Q: The target is a glutaredoxin domain-containing protein from an Acidobacteriota bacterium: MVKLIFYTRQNCHLCAVAKAVVRELQQYHDFQVEIRNVDDHPDWIRAYGDEVPVGIIGDRKVFKYRVKEDQLRLAILAS

The starting binder is a nanobody: QVQLVESGGGLVQAGGSLRLSCAASGLTASNSINGWFRQAPGKEREFVAAIGNGRITSYADSVKGRFTISRDNSKNTQYLQMNSLKPEDTAVYYCAALQLSRSSDDEDKLYWGQGTQVTVSS

Predicted complex (target, then binder):
């Protein structure tokens, strides 16, 4: 089962928009989402804090800042 | 520059078959996921099929069992074989390629062809 790690931050407009895209796809496709607030861990702040929202599948950054539905769909369905 | 060029669309009677082709340039086949989407008049673009690394394939429920996506890496070309066509399959079909990120400073990039019309008559 494909797993998307979604790095986010509170009070982040781009994060809210990207999360809505991710949740919409979850209603139609079977994949897991792990939400990580970058402020919960120093390593996450260093790695992703300036780029949130960030989506990771395996070791690959599939999006940063913005994501479109068709892009994420392809990444999920053929990973 | 990445370019995707579709061909093979046209008019066909219900029950018939068409094979769409999408020739890619500027992409590395081993570093991309290929797909097909379609858009009928007045409707949102919808997913049809995808083929990824390791030849993993996915299909929309509406086309499963009738359509087959494939890829020829030597020609950098993907195909959509469409069998048992129905009037509901009438749409502009777009090929897509998702170029996968290989760098921490890059993210995936999605490219589109210009589309090819498929019309299925009763």
């Amino acid at each position: 089962m494909v797993k998307l790690i979604f790095y986010t931050r509170q009070n982040c407009h781009l994060c809210a928009v990207a999360k809505a895209v991710v949740r919409e796809l979850q209603q139609y496709h079977d994949f897991q989402v792990e939400i990580r607030n970058v402020d919960d861990h120093p390593d996450w702040i260093r790695a992703y804090g300036d780029e949130v929202p960030v989506g990771i599948i395996g070791d690959r950054k599939v999006f940063k800042y913005r994501v479109k539905e068709d892009q994420l769909r392809l990444a999920i369905l053929a990973s | 520059q990445v370019q995707l060029v579709e061909s093979g669309g046209g008019l066909v009677q219900a029950g018939g078959s068409l094979r769409l082709s999408c020739a890619a340039s500027g992409l590395t086949a081993s570093n991309s996921i290929n797909g097909w989407f379609r858009q009928a008049p007045g409707k949102e673009r919808e997913f049809v099929a995808a083929i990824g690394n390791g030849r993993i394939t996915s299909y929309a429920d509406s086309v499963k069992g009738r359509f087959t996506i494939s890829r020829d890496n030597s020609k950098n070309t993907q195909y959509l074989q469409m069998n048992s066509l129905k009037p509901e399959d009438t749409a502009v079909y777009y090929c897509a390629a998702l170029q996968l990120s290989r760098s921490s400073d890059d993210e995936d990039k999605l490219y589109w062809g210009q589309g090819t019309q498929v019309t299925v008559s009763s």

Where do they meet?

A: All structures and binding effects here are a model's presumably reasonable guesses, not measurements. Numbering runs sequentially along each chain, without an antibody scheme.

On a target helix, L74 meets binder I33, F37 and L98, while L77 meets binder F47 and S58. Target D70 forms a salt bridge with binder R45. The binder's CDR3 loop also reaches a target strand, R60 to K64.

Q: Should I51T with G52E be avoided as the first step?

A: Yes, predicted binding drops. Both CDR2 residues start out grazing target A78. E52 still does, T51 has no stable contact, and binder E107 gains packing on target K61. These small shifts don't explain the drop.

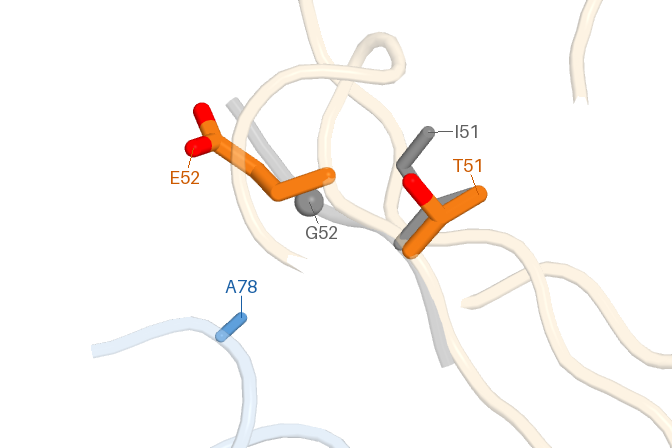
G52E and I51T near target A78, with old side chains gray, new ones orange and target residues blue. Each close-up shows one of several predicted models, with close polar atoms joined by dashes; the text counts only contacts that most of the models share.

Q: Assess whether G52Q with L110N damages binding.

A: It does; predicted binding suffers badly. Binder G52 skims target A78 and binder L110 rests against target D70 and Q71, but the variant cannot be placed reliably. Losing leucine's nonpolar packing may contribute.

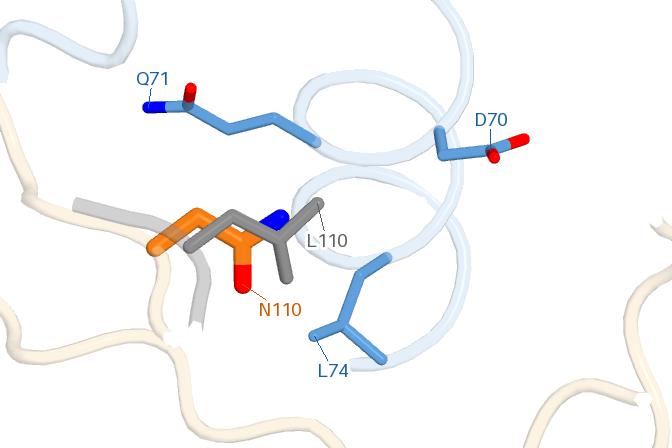
L110N beside target D70, Q71 and L74.

Q: True or false: L100I with D105E would outperform the running best.

A: False, it is expected to underperform. Isoleucine lies against target R60 as leucine does. E105 hydrogen-bonds through its backbone to target K64, which D105 only brushes. The contacts leave the decline unexplained.

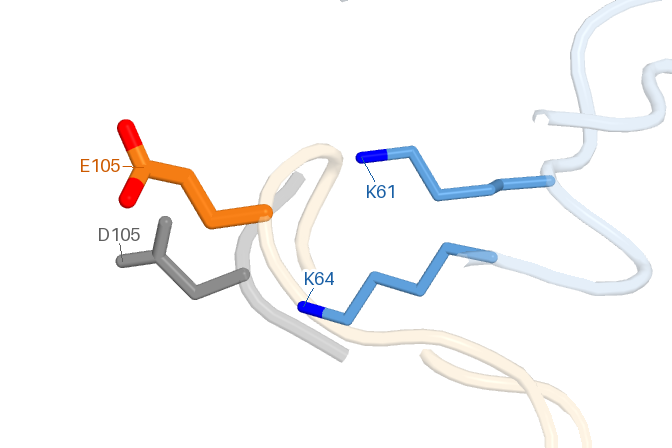
D105E beside target K61 and K64.

Q: With G35R, A50V and I56T, would the binder lose grip?

A: Yes, its modelled grip loosens greatly. The original residues lightly touch the target around L74 and L77 to S79, and the variant has no dependable placement. Larger side chains at 35 and 50 may crowd the helix.

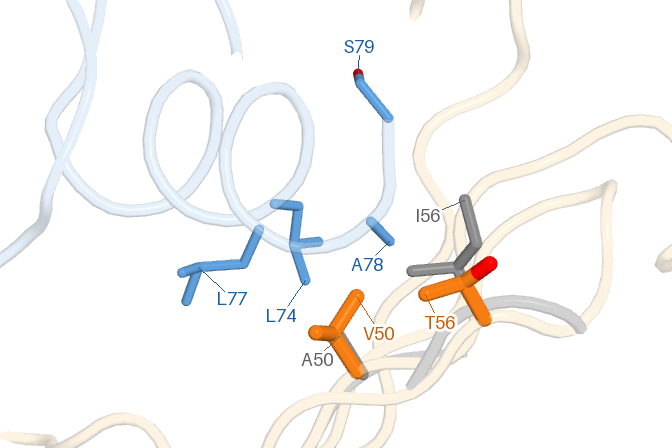
I56T and A50V overlaid on the earlier pose, with target L74 and L77 to S79.

Q: Evaluate the effect of I56L, S58F and L98F on affinity.

A: Predicted affinity decreases sharply. Binder I56 and S58 sit at target L77, with S58 hydrogen-bonding to its backbone, while binder L98 nestles against target Q71, L74 and A75. The new contacts are uncertain, but two aromatic rings may be too bulky here.

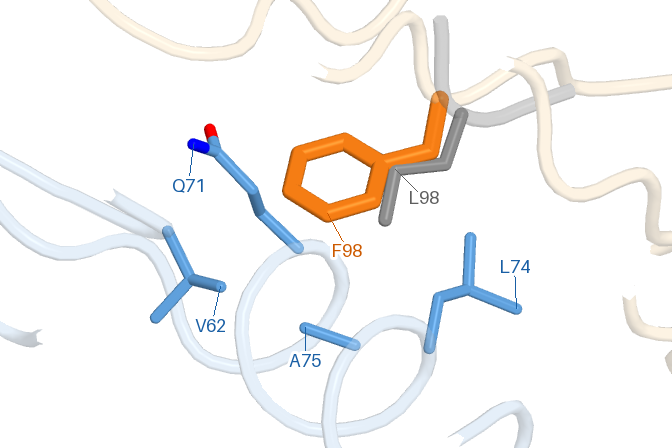
L98F among target V62, Q71, L74 and A75.

Q: Should I56S with S58T be avoided?

A: No, the pair boosts predicted binding and joins the running best. S56 only grazes target L77, and T58 keeps the packing there without serine's hydrogen bond. Binder I33 replaces F47 against that leucine, and binder N53 gains hydrogen bonds to target S79, which may explain the improvement.

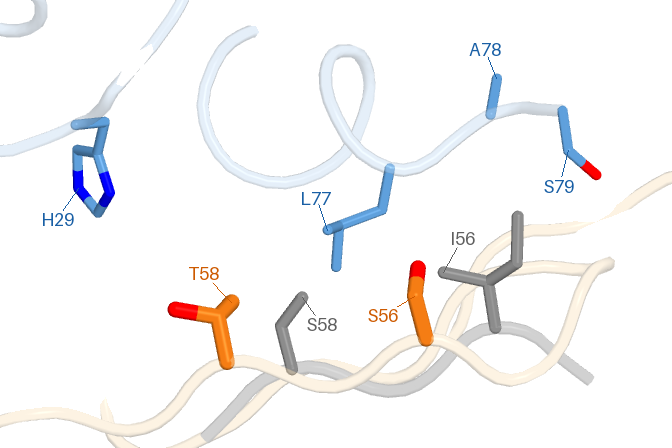
S58T and I56S near target H29, L77, A78 and S79.

Q: True or false: adding G54L, T58L and L110H would beat the running best.

A: False, it is predicted to fall far short. Binder G54 bonds through its backbone to target S79, T58 lies on target L77, and L110 on target D70 and Q71. No trustworthy arrangement emerges for the variant, so the cause is unclear.

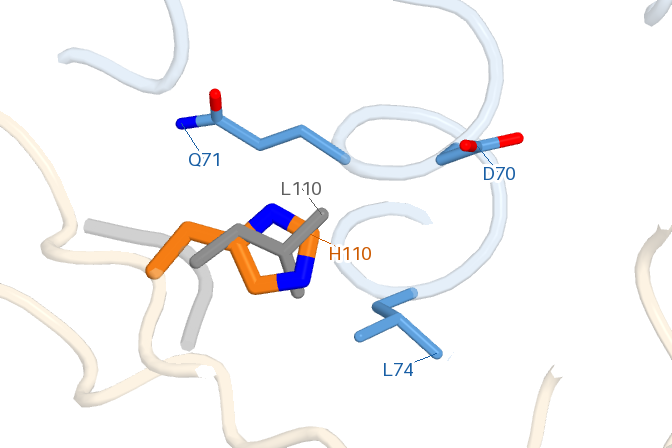
L110H beside target D70, Q71 and L74.

Q: Would a variant with I33V, R102Y and E107V lose grip?

A: No, its predicted grip tightens, and all three edits carry forward. V33 keeps isoleucine's contacts with target L74, L77 and A78, and neither residue at 102 has a steady partner. V107 trades glutamate's packing and hydrogen bond at target K64 for packing on target V62 and F63, retaining K61. Valine plausibly suits this nonpolar patch, though its effect isn't isolated.

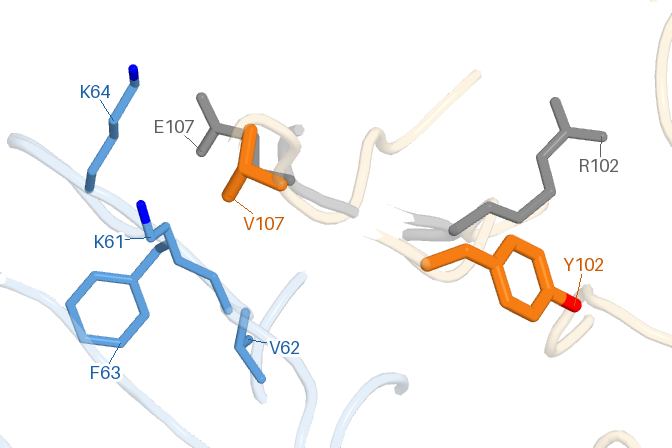
E107V and R102Y with target K61 to K64.

Q: How do G52W and G54H affect affinity?

A: Computed affinity falls steeply. W52 presses on target L77 and A78, where glycine makes little contact, and H54 loses a light touch on target S79. Binder V33 leaves target L77, and binder N53 loses its S79 bonds, suggesting that the bulk displaces CDR2.

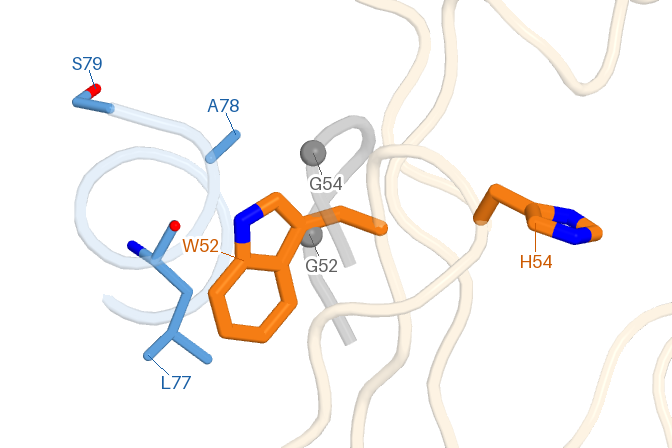
G52W and G54H near target L77, A78 and S79.

Q: Should S56G with L100Y be avoided?

A: Yes, predicted binding drops heavily. Y100 keeps leucine's packing on target R60 and A78 and adds a hydrogen bond to the A78 backbone. However, position 56 stops brushing target L77, and binder N53 lets go of target S79, perhaps outweighing the new bond.

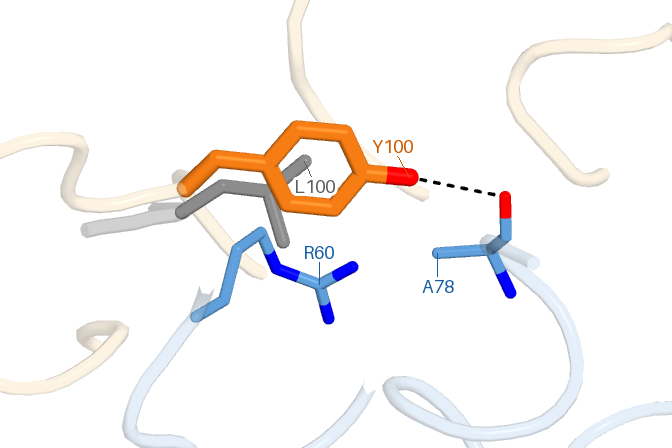
L100Y beside target R60 and A78.

Q: Assess whether V107L with D108T damages binding.

A: It does; modelled binding suffers severely. L107 loses valine's hold on target K61, V62 and F63. T108 still meets target V62 and the K61 backbone but lacks aspartate's salt bridge to target R60. Both shape and charge probably matter along this strand.

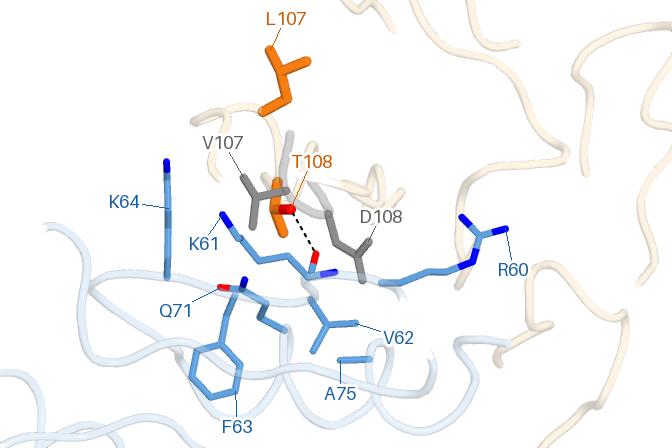
D108T and V107L with target R60 to K64, Q71 and A75.

Q: True or false: N53T, S101L and V107T together would outperform the running best.

A: False, the variant is expected to underperform. T53 loses asparagine's hydrogen bonds to target S79. Position 101 stays marginal, and T107 keeps valine's strand contacts while adding target K64. Binder L98 and L110 also slip off target Q71 and D70, respectively, so the cost may lie around the helix.

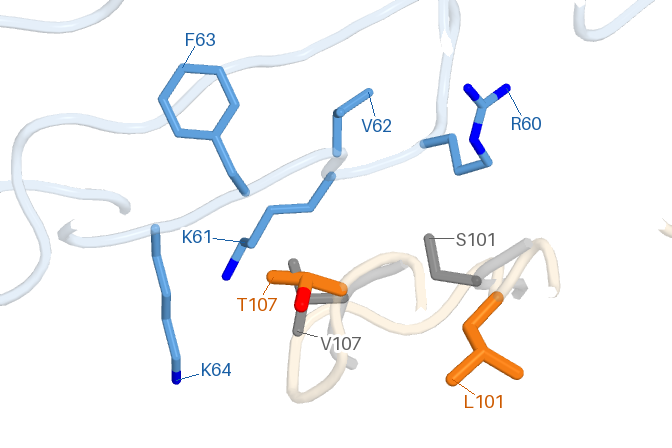
V107T and S101L along target R60 to K64.

Q: If S104D and L110N were made, would the binder lose grip?

A: Yes, its predicted grip loosens markedly. D104 loses the bond from serine's backbone to target K61. N110 merely skims target Q71 and L74, whereas leucine sits against D70 and Q71, and binder L98 also loses Q71. Asparagine may be too polar to replace that packing.

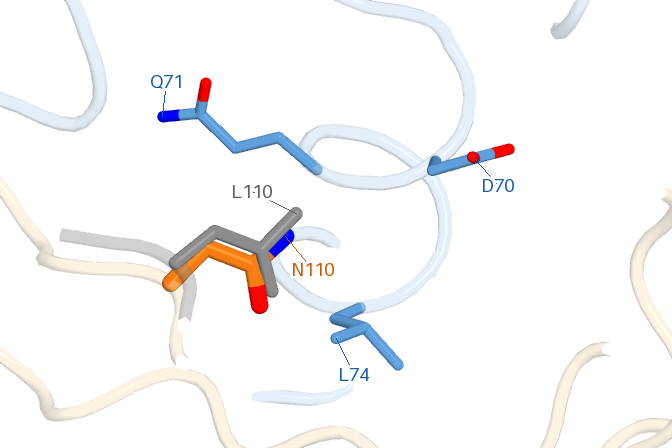
L110N near target D70, Q71 and L74.

Q: Evaluate the effect of A50L, L98F and L100V on affinity.

A: Predicted affinity decreases greatly. L50 makes firmer contact with target L77, F98 shifts from target Q71 to A78, and V100 keeps target R60 but loses A78. Binder V33 comes off target L74 and L77, so the larger residues may be displacing a useful neighbour.

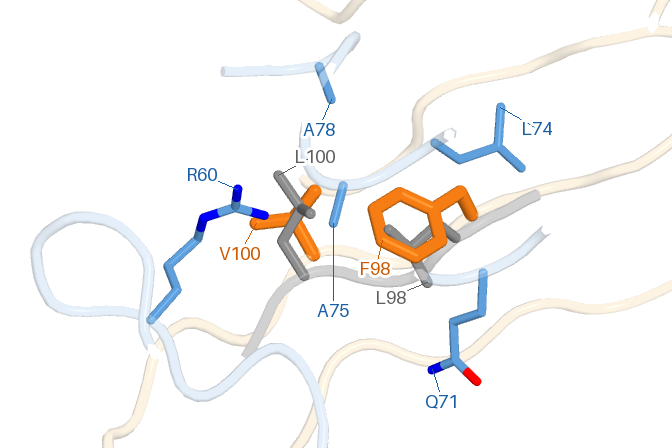
L98F and L100V with target R60, Q71, L74, A75 and A78.

Q: Should A96W with V107W be avoided?

A: Yes, computed binding drops sharply. Binder A96 just reaches target L74, and binder V107 fits against target K61 to F63. The variant finds no convincing position, possibly because tryptophan is too large at one or both sites.

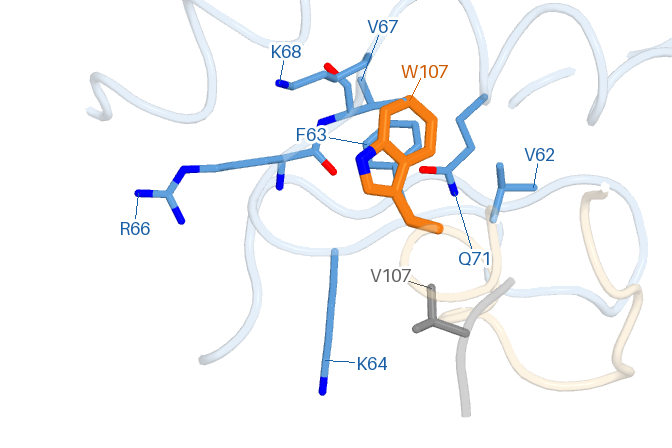
V107W overlaid on the earlier pose, near target V62, F63 and K64.

Q: Do N34E, L100F and S104F damage binding?

A: They do; predicted binding suffers greatly. E34 loses a faint contact with target L74, F100 keeps target R60 but not A78, and F104 preserves the backbone bond to target K61. Binder V33 and N53 lose target L77 and S79, respectively, which may account for the damage.

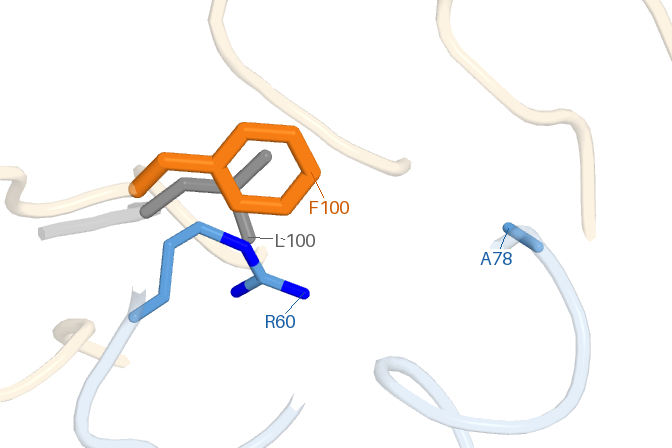
L100F beside target R60 and A78.

Q: True or false: D105K with K109E would outperform the running best.

A: True, it is predicted to bind better and becomes the running best. Neither CDR3 position holds a steady target contact before or after. The charge reversals might influence the loop's shape, but direct contacts offer no explanation.

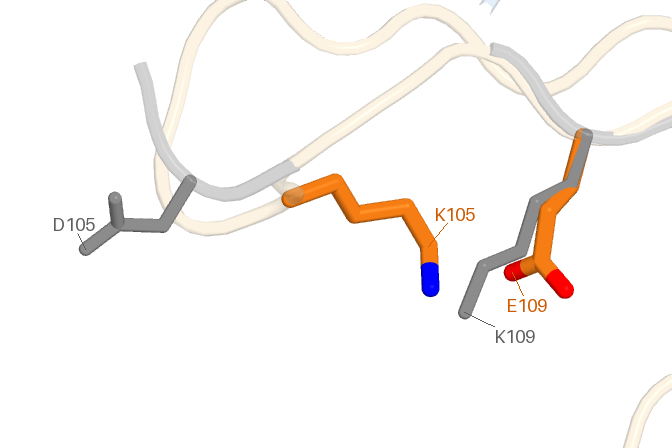
D105K and K109E, with the old binder overlaid on the new pose.

Q: With S101D and D106E, would the binder lose grip?

A: Yes, its modelled grip loosens greatly. Position 101 exchanges a hydrogen bond to target K61 for one to R60. E106 keeps aspartate's salt bridges to target K61 and K64 and also bonds to R60. Binder K105 gains a salt bridge to target D59, but binder D108 loses its R60 bridge and K61 backbone bond, and binder V107 leaves K61. The rearrangement apparently costs more than it adds.

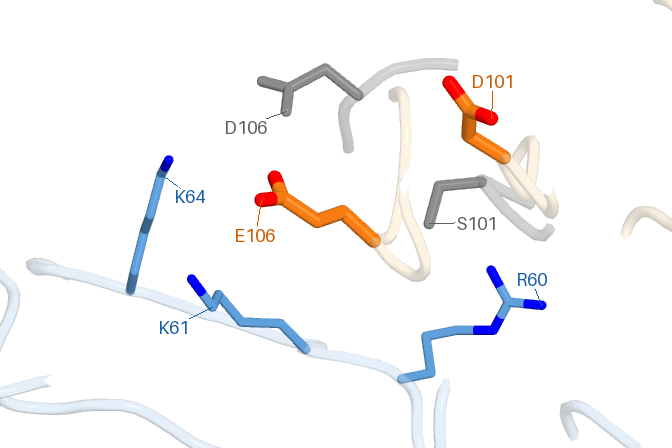
D106E and S101D near target R60, K61 and K64, with the old binder overlaid on the new pose.

Q: Which design is best overall?

A: The one carrying I33V, I56S, S58T, R102Y, D105K, E107V and K109E, predicted to bind far better than the start: QVQLVESGGGLVQAGGSLRLSCAASGLTASNSVNGWFRQAPGKEREFVAAIGNGRSTTYADSVKGRFTISRDNSKNTQYLQMNSLKPEDTAVYYCAALQLSYSSKDVDELYWGQGTQVTVSS

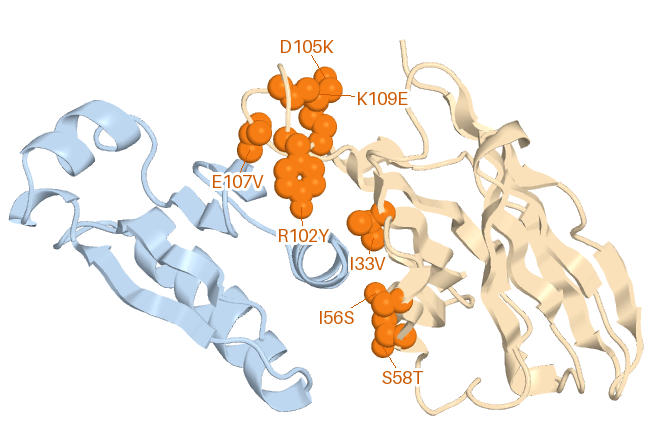
The final complex, with the target pale blue, the binder pale orange and changed side chains as orange spheres.

Q: What does this target want from a binder?

A: On the target helix, the predictions favor modestly sized packing residues at binder V33, T58, L98 and L110, alongside the framework aromatics F37, F47 and W112. Positively charged binder R45 pairs with target D70, and binder N53 offers an amide to target S79.

Along the target strand, they favor acidic binder residues, with D108 facing target R60 and D106 facing target K61 and K64. Binder V107 supplies compact nonpolar packing, binder L100 and Y102 lie against target R60, and binder S101 hydrogen-bonds to the target's K61 backbone.

They disfavor added bulk at binder 50, 52, 54, 98 and 107, replacing L100 or L110, and gaining contacts at the expense of those made by N53 or D108. Every step combines edits, so these preferences for single positions remain inferences.